# Designing a nanobody against FlaF

The target is the flagellar biosynthesis regulator FlaF, from Pseudomonadota.

Target sequence: MEKETLTGRDLEASVLLKAAQKLFEARHRLASEKDVSALDEALRYNQRIWTLFQSELGEPTNPLPQPIKENLLALIGFIDRRTFALMSDPSPARIDVLIEINRNIASGLQARSGPVLAQETSG

Starting nanobody, numbered sequentially along the chain: QVQLQESGGGLVQAGGSLRLSCAGSGRTLGDLSLAWFRQAPGKEREFVSSILRGSSVTVYRDSVKGRFTIARDNAANAVYLQMNSLKPEDTAVYYCAALDYSVMKIYWGQGTQVTVSS

Backbone model:
Amino acid sequence: MEKETLTGRDLEASVLLKAAQKLFEARHRLASEKDVSALDEALRYNQRIWTLFQSELGEPTNPLPQPIKENLLALIGFIDRRTFALMSDPSPARIDVLIEINRNIASGLQARSGPVLAQETSG
Amino acid sequence: QVQLQESGGGLVQAGGSLRLSCAGSGRTLGDLSLAWFRQAPGKEREFVSSILRGSSVTVYRDSVKGRFTIARDNAANAVYLQMNSLKPEDTAVYYCAALDYSVMKIYWGQGTQVTVSS
């Protein structure tokens, strides 16, 4: 099935999955080859996404329910903590948590979208 | 670049309190995520607490939740760690850290010794 356009939720899911893929490759190179060279780029890409989400959650007009905003901000704080840890002491296991977070959030965004057929666009 | 200088460490009895300070110079800390780490002799450096850049969102290591509080003071260009109900297990050198995502670099302070006697 071919996607002709991406909605906001589908685009957010796509970039999260791309970040997870970059983190997975960095994890593999670290574990298999003791090679950290991909990790900085993967962490930078991931952080750009979550920084954008943080900005959107902080907007007064953001329509998400307050408990959801608070949970997502707490998650961003946790991601920040993991990035600190990875930059100071790289570890494949610490990368796994970031991959899982990105995949889980992307899955949740796609579940709200449903299939990419002309289902819904959220505004 | 940013320079970080910790202060406030010392010797304290178990159950006591200390307040660590970390002053930044060279640039403002407000755009940076800030953290405290600690390292006991013979152990790896471990995360204690952080405060997310651009916000009041805080994260704590489980063993210090409810006892330690991190706070940012942008006017003083500083971050603090209030440590209450101290235990001998909290004995370590405490390091201030600032993460600059624009260049993916952590700036570290020199550390301040905290010793908790029983």
């Amino acid at each position: 099935m071919e996607k002709e356009t991406l909605t906001g939720r589908d685009l957010e899911a796509s970039v999260l999955l791309k970040a997870a893929q970059k983190l997975f490759e960095a994890r593999h190179r670290l574990a298999s080859e003791k090679d950290v060279s991909a990790l900085d780029e993967a962490l930078r890409y991931n952080q750009r996404i979550w920084t954008l989400f943080q900005s959107e959650l902080g907007e007064p007009t953001n329509p998400l329910p307050q408990p959801i905003k608070e949970n997502l901000l707490a998650l961003i704080g946790f991601i920040d903590r993991r990035t600190f840890a990875l930059m100071s002491d790289p570890s494949p296991a610490r990368i796994d948590v970031l991959i899982e977070i990105n995949r889980n959030i992307a899955s949740g965004l796609q579940a709200r979208s449903g299939p990419v057929l002309a289902q819904e666009t959220s505004g | 670049q940013v320079q970080l200088q910790e202060s406030g460490g010392g010797l304290v009895q178990a159950g006591g309190s200390l307040r660590l300070s970390c002053a930044g110079s060279g640039r403002t800390l407000g755009d940076l995520s800030l953290a405290w780490f600690r390292q006991a002799p013979g152990k790896e450096r471990e995360f204690v607490s952080s405060i997310l850049r651009g916000s009041s969102v805080t994260v704590y290591r489980d063993s210090v939740k409810g006892r330690f509080t991190i706070a940012r003071d942008n006017a003083a260009n500083a971050v603090y760690l209030q440590m209450n109900s101290l235990k001998p297990e909290d004995t370590a050198v405490y390091y201030c850290a600032a993460l600059d995502y624009s260049v993916m670099k952590i700036y570290w302070g020199q550390g301040t010794q905290v010793t908790v006697s029983s």

All structures and binding effects here are model predictions, and experiments might show something different.

Round 1. The nanobody gets phenylalanine in place of Leu99 and leucine in place of Tyr101, both in CDR3. Leu99 lies against the target's Phe84 and Met87, while Tyr101 hydrogen-bonds to its Gln47 and Asp80. The variant ranks far worse than the starting design. It has no reliable pose, so added bulk and lost hydrogen bonds are only possible explanations.

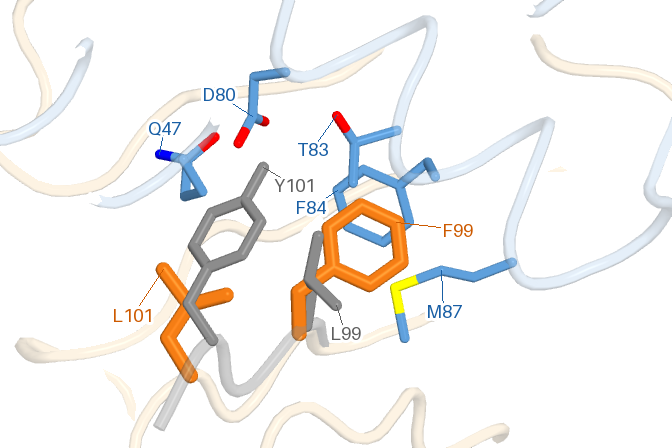
Phe99 and Leu101 overlaid on the earlier pose near target Gln47, Asp80, Phe84 and Met87, with old side chains gray, new ones orange and target residues blue. These views use one predicted model apiece and draw its polar contacts as dashes; the discussion ignores those that don't recur across predictions.

Round 2. Next come phenylalanine in place of Ser33 (CDR1) and tyrosine in place of Val59 (CDR2). The serine hydrogen-bonds to the target's Asp80 and touches Phe84; the valine rests on its Gly77 and Arg81. Predicted binding is greatly reduced. The complex cannot be modelled confidently, perhaps because one or both rings are too large.

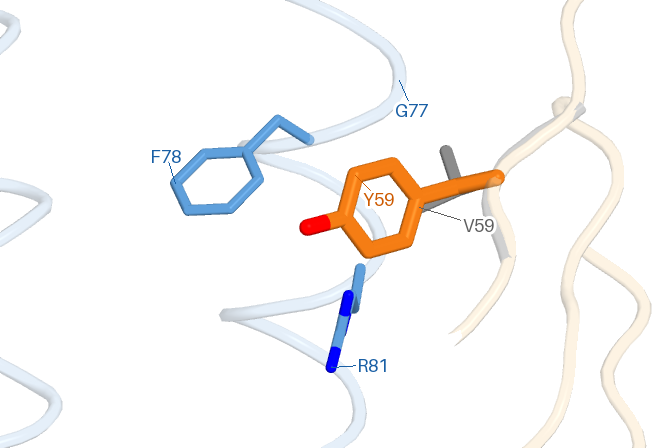
Tyrosine in place of Val59, overlaid on the earlier pose beside target Gly77, Phe78 and Arg81.

Round 3. Isoleucine goes in place of both Leu52 (CDR2) and Met104 (CDR3). The leucine contacts the target's Gln54, Ile76 and Asp80, and the methionine its Leu43, Arg44 and Met87. This pair ranks far worse. No dependable pose emerges; branching near the backbone may fit poorly at either site.

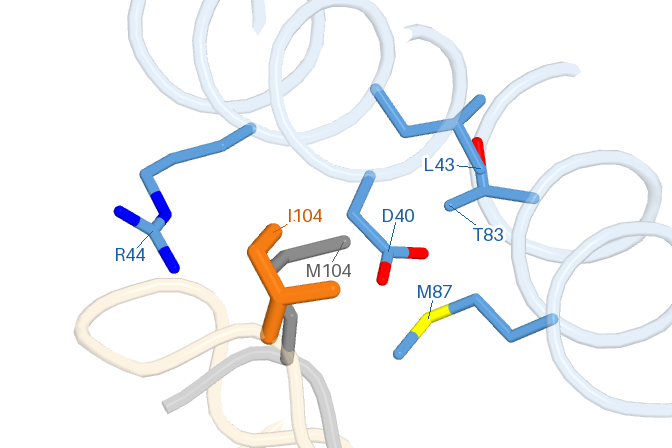
Isoleucine in place of Met104, near target Leu43, Arg44 and Met87.

Round 4. CDR3 takes aspartate in place of Lys105, which grazes the target's Met87, and methionine in place of Ile106, which meets its Phe84, Met87 and Ser88. Predicted affinity decreases sharply. Asp105 stays peripheral, and Met106 keeps Phe84 and Met87 but loses Ser88. That small loss hardly explains the drop, so the charge reversal may contribute.

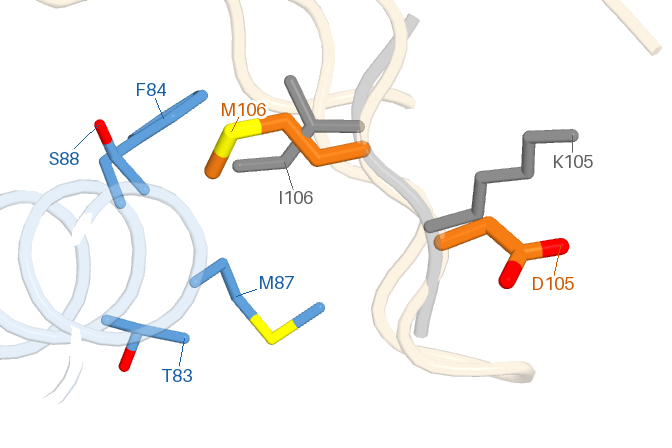
Asp105 and Met106 with target Phe84, Met87 and Ser88.

Round 5. The substitution is asparagine in place of Tyr101, whose ring lies against the target's Gln47, Asp80 and Thr83. The design ranks worse. Asn101 hydrogen-bonds to Gln47 and Thr51, and the nanobody's Met104 reaches Gln47. However, position 101 loses Asp80 and Thr83, and Ser102 loses its backbone hydrogen bond to the target's Arg44, which may outweigh the gains.

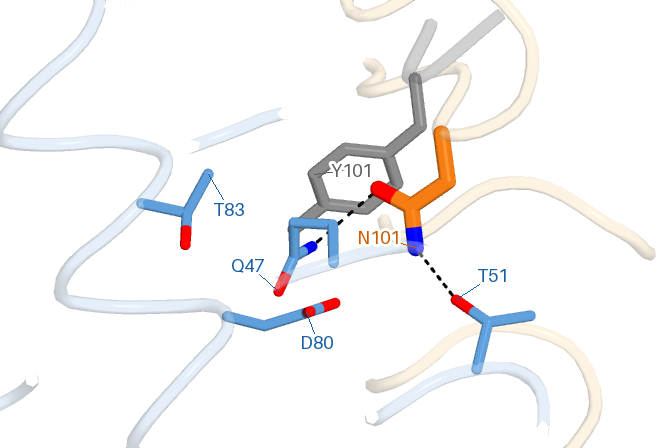
Asparagine in place of Tyr101, among target Gln47, Thr51, Asp80 and Thr83.

Round 6. This round puts alanine in place of Ser33, the partner of the target's Asp80, and methionine in place of Lys105, at the edge of its Met87. Predicted binding is much reduced. The pose is uncertain. Alanine cannot make the serine's side-chain hydrogen bond, a plausible cause, though Met105 could also be responsible.

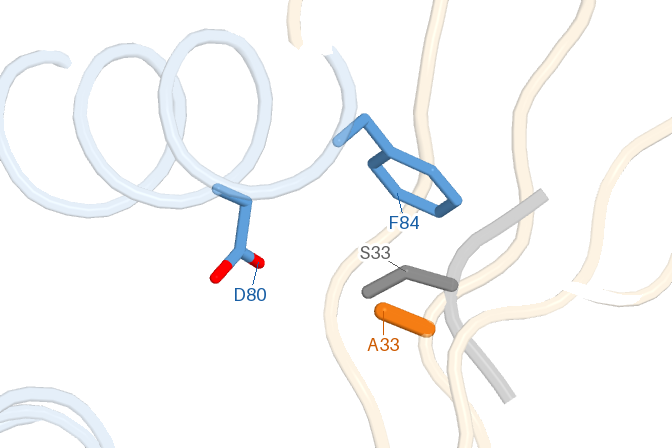
Alanine in place of Ser33, beside target Asp80 and Phe84.

Round 7. CDR2 receives alanine in place of Ser55, which only brushes the target's Gln54. Predicted affinity decreases. Ala55 makes the same faint contact, so the interface offers no explanation.

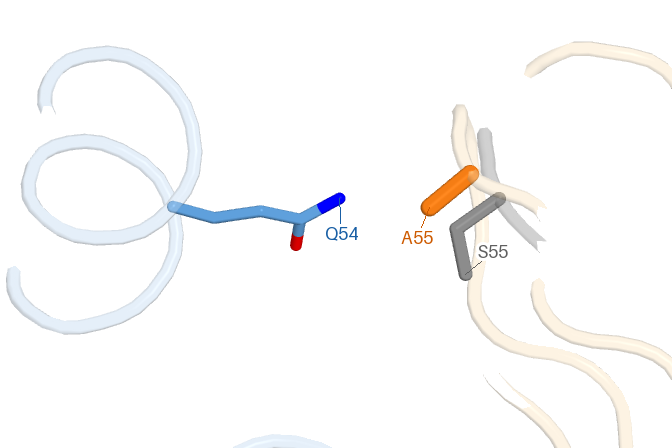
Alanine in place of Ser55, next to target Gln54.

Round 8. Glutamine in place of Leu34, a CDR1 residue hardly touching the target's Phe84, joins asparagine in place of Tyr101, the partner of its Gln47 and Asp80. The pair ranks better and becomes the running best. Asn101 and Met104 make the same contacts as in round 5, but Ser102 now keeps its bond to the target's Arg44. Gln34 is the only difference between those variants. It remains a marginal contact, so it probably helps indirectly, perhaps by influencing how the loops sit.

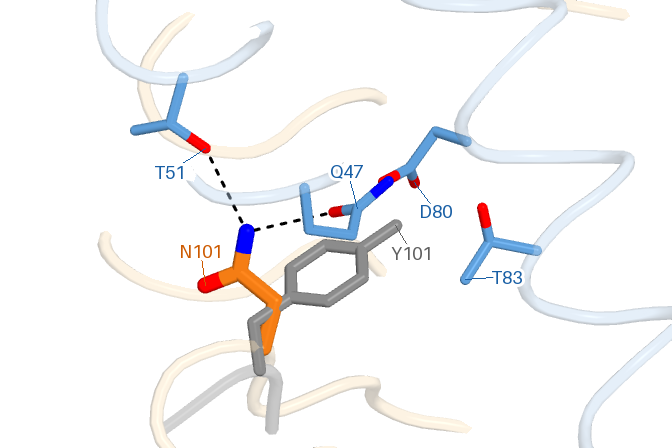
Asparagine in place of Tyr101, with target Gln47, Thr51, Asp80 and Thr83.

Round 9. At the base of CDR3, valine goes in place of Ala97, which scarcely reaches the target's Phe84. Predicted binding is essentially unchanged, and the substitution is not kept. Val97 does press against Phe84, and the nanobody's Arg53 gains a hydrogen bond to the target's Gln47, but these additions bring no evident benefit.

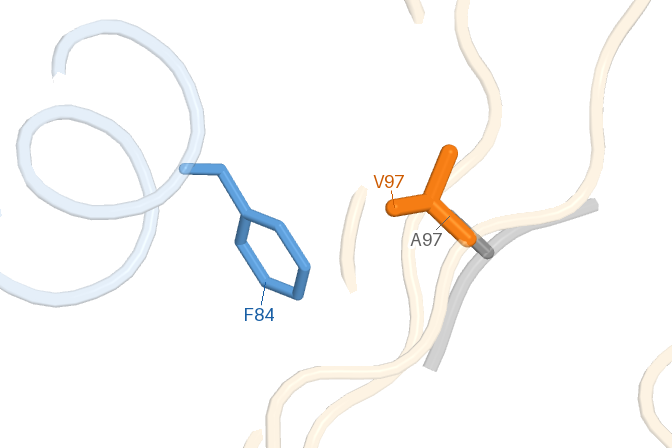
Valine in place of Ala97, beside target Phe84.

Round 10. Asparagine goes in place of both Leu99, which covers the target's Phe84 and Met87, and Ser102, whose backbone bonds to its Arg44. The result ranks far worse than the running best. Asn99 loses Met87 and Asn102 merely skims the target's Arg48, although framework Trp108 picks up target Ser88. A polar amide probably suits the hydrophobic patch poorly, but the two effects cannot be separated.

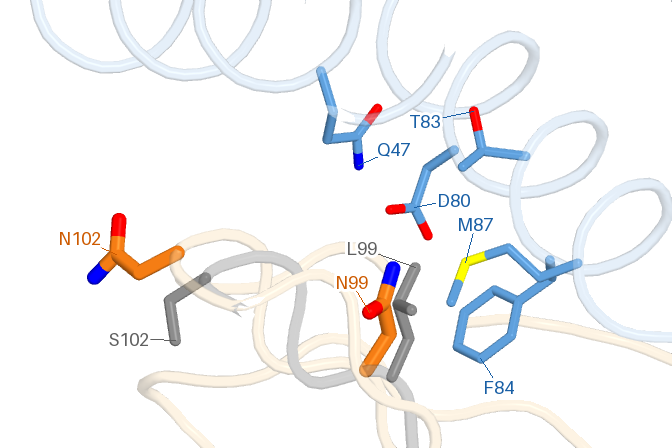
Asn99 and Asn102, with target Gln47, Asp80, Phe84 and Met87.

Round 11. The nanobody takes isoleucine in place of Val59, which sits on the target's Gly77 and Arg81. Predicted affinity decreases steeply. Ile59 keeps these partners, and the nanobody's Leu52 also meets Gly77, so lost contacts are not the explanation. Glycine lets a neighbor come very close to the helix, and there may be no room for an extra carbon.

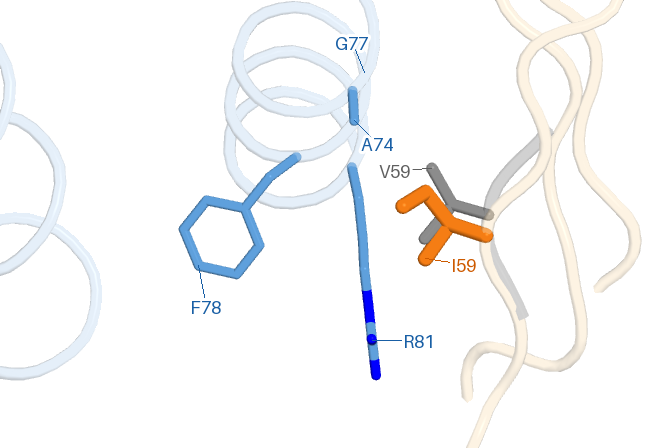
Isoleucine in place of Val59, facing target Gly77 and Arg81.

Round 12. Valine in place of Leu52 accompanies aspartate in place of Val103 (CDR3). The leucine fits against the target's Gln54, Ile76 and Asp80, while Val103 grazes its Arg44. Predicted binding is strongly reduced. Val52 seems too short, barely reaching those partners, and Asp103 forms no salt bridge with Arg44. Either could contribute.

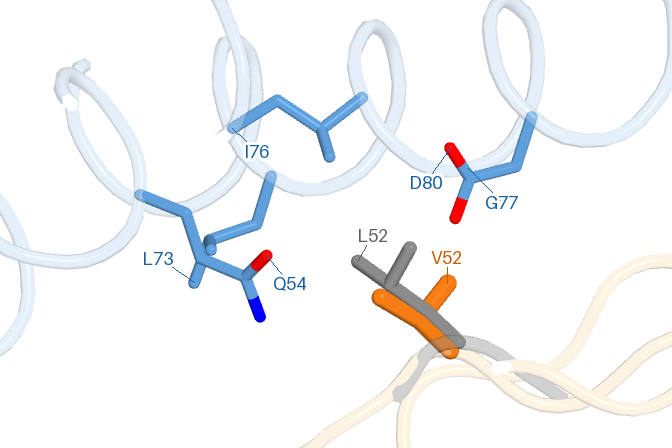
Valine in place of Leu52, near target Gln54, Ile76, Gly77 and Asp80.

Round 13. Here it is valine in place of Ile106, which in the running best contacts the target's Phe84 and Met87. The variant ranks worse. Val106 keeps both, and the nanobody's Leu52 gains target Gly77, but its Leu99 loses Met87. The smaller side chain may loosen this hydrophobic cluster.

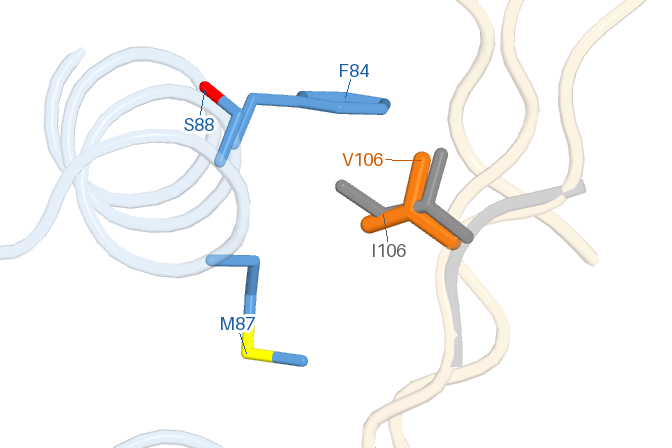
Valine in place of Ile106, with target Phe84, Met87 and Ser88.

Round 14. CDR1 gets glutamate in place of Ser33, which bonds to the target's Asp80 beside Phe84. Predicted affinity decreases dramatically. No trustworthy pose is found. A longer, negatively charged side chain would likely crowd the site and repel Asp80.

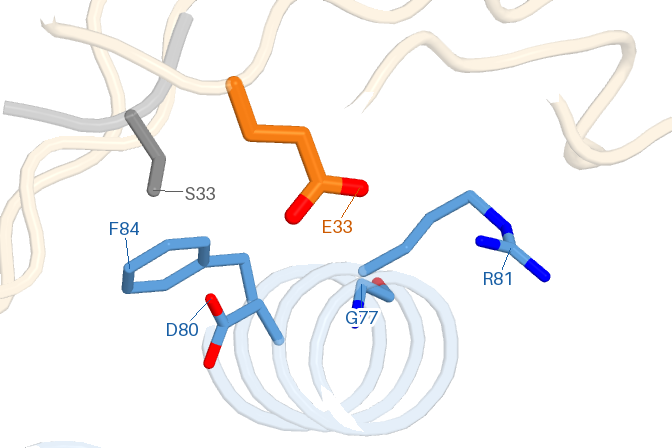
Glutamate in place of Ser33, near target Asp80, Arg81 and Phe84.

Round 15. This round tries leucine in place of Ile106, against the target's Phe84 and Met87. Predicted binding is improved, making this the running best. Leu106 has the same partners, and framework Tyr60 gains a backbone hydrogen bond to the target's Arg81. Leucine matches isoleucine in size but branches farther out, which may let the nanobody settle more comfortably.

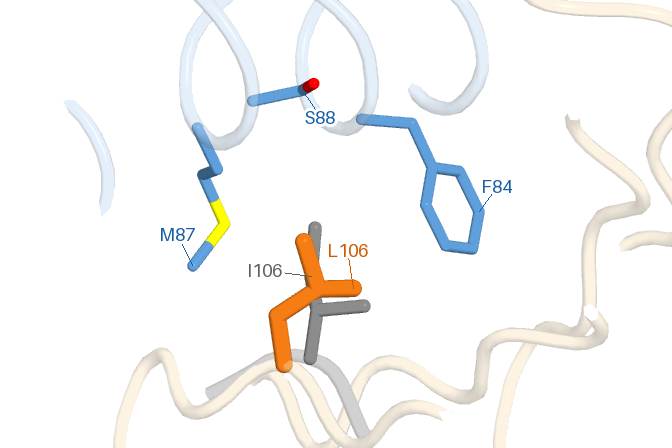
Leucine in place of Ile106, with target Phe84, Met87 and Ser88.

Round 16. Valine in place of Ala97, on the fringe of the target's Phe84, is paired with methionine in place of Ser102, the backbone partner of its Arg44. The design ranks better, and both substitutions are carried forward. Val97 contacts Phe84, and the nanobody's Leu106 extends to target Ser88. Met102 gives up the Arg44 bond, showing it is dispensable here, and only brushes target Arg48. Fuller packing around Phe84 may help, but Val97 was neutral in round 9, so neither substitution can take sole credit.

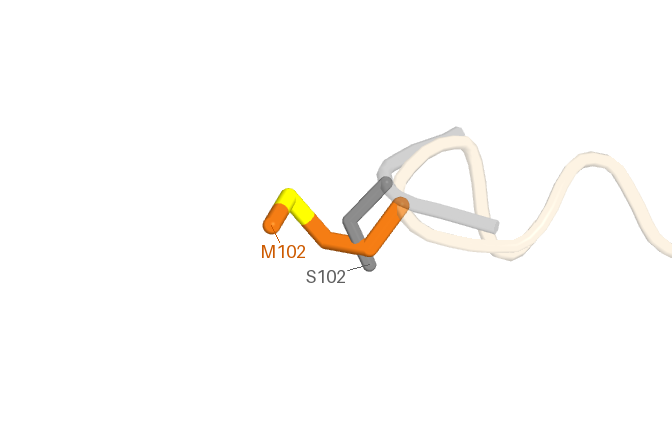
Methionine in place of Ser102, with no target residue close enough to be drawn.

Round 17. CDR3 takes tyrosine in place of Asn101, which hydrogen-bonds to the target's Gln47 and Thr51. Predicted binding is reduced. Tyr101 touches both without bonding to them, and it does not recover its original link to Asp80. The nanobody's Met104 loses target Gln47, while its Leu99 gains Thr83. With the other substitutions present, the small amide appears to suit this polar spot better.

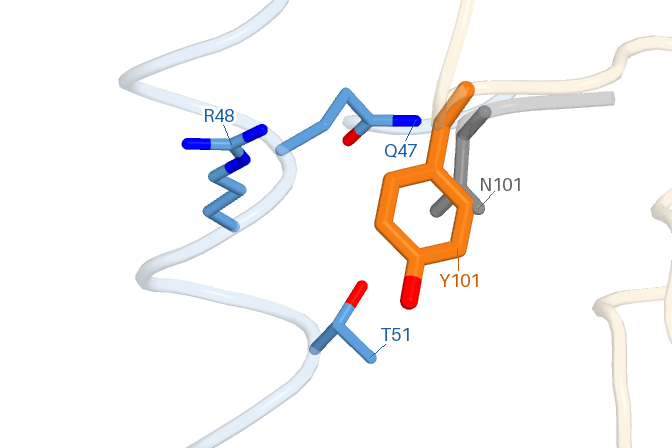
Tyrosine in place of Asn101, near target Gln47, Arg48 and Thr51.

The overall best is the round 16 design, carrying Gln34, Val97, Asn101, Met102 and Leu106. It ranks far better than the start, and its interface is predicted with confidence.

Final sequence: QVQLQESGGGLVQAGGSLRLSCAGSGRTLGDLSQAWFRQAPGKEREFVSSILRGSSVTVYRDSVKGRFTIARDNAANAVYLQMNSLKPEDTAVYYCVALDNMVMKLYWGQGTQVTVSS

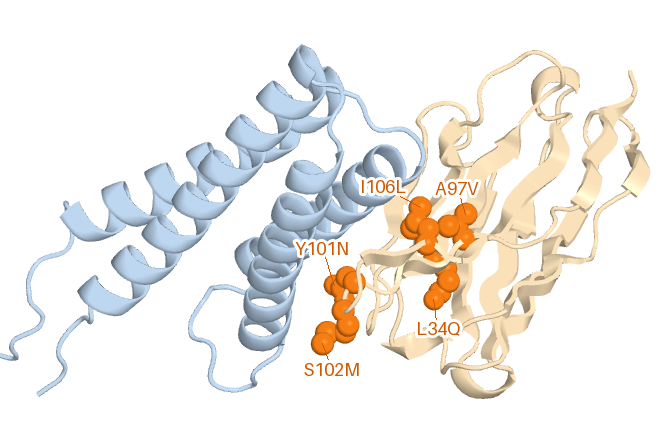
The final complex, with the target pale blue, the nanobody pale orange and side chains that differ from the start as orange spheres.

The predictions favor a binder that wraps FlaF's helical Phe84 and Met87 in well-fitted hydrophobic side chains. The nanobody's Ala35, Phe37, Val97, Leu99 and Leu106 surround Phe84, while Leu99, Met104 and Leu106 meet Met87. At 106, leucine does better than isoleucine, and valine worse. Along the same target helix, the favored fit is Val59 over Gly77 and Leu52 reaching Ile76 and Asp80.

The polar contacts appear just as particular. The nanobody's Ser33 hydrogen-bonds to the target's Asp80, and its Arg53 adds a salt bridge there while bonding to Thr51 and Gln54. Asn101 pairs with the target's Gln47 and Thr51, but comes out ahead only in designs that also have Gln34.

The predictions argue against an acid at nanobody position 33, extra bulk at 59 and the loss of Ser55. Replacing Leu52, Leu99, Met104 or Lys105 also fares badly, though only paired substitutions test those positions.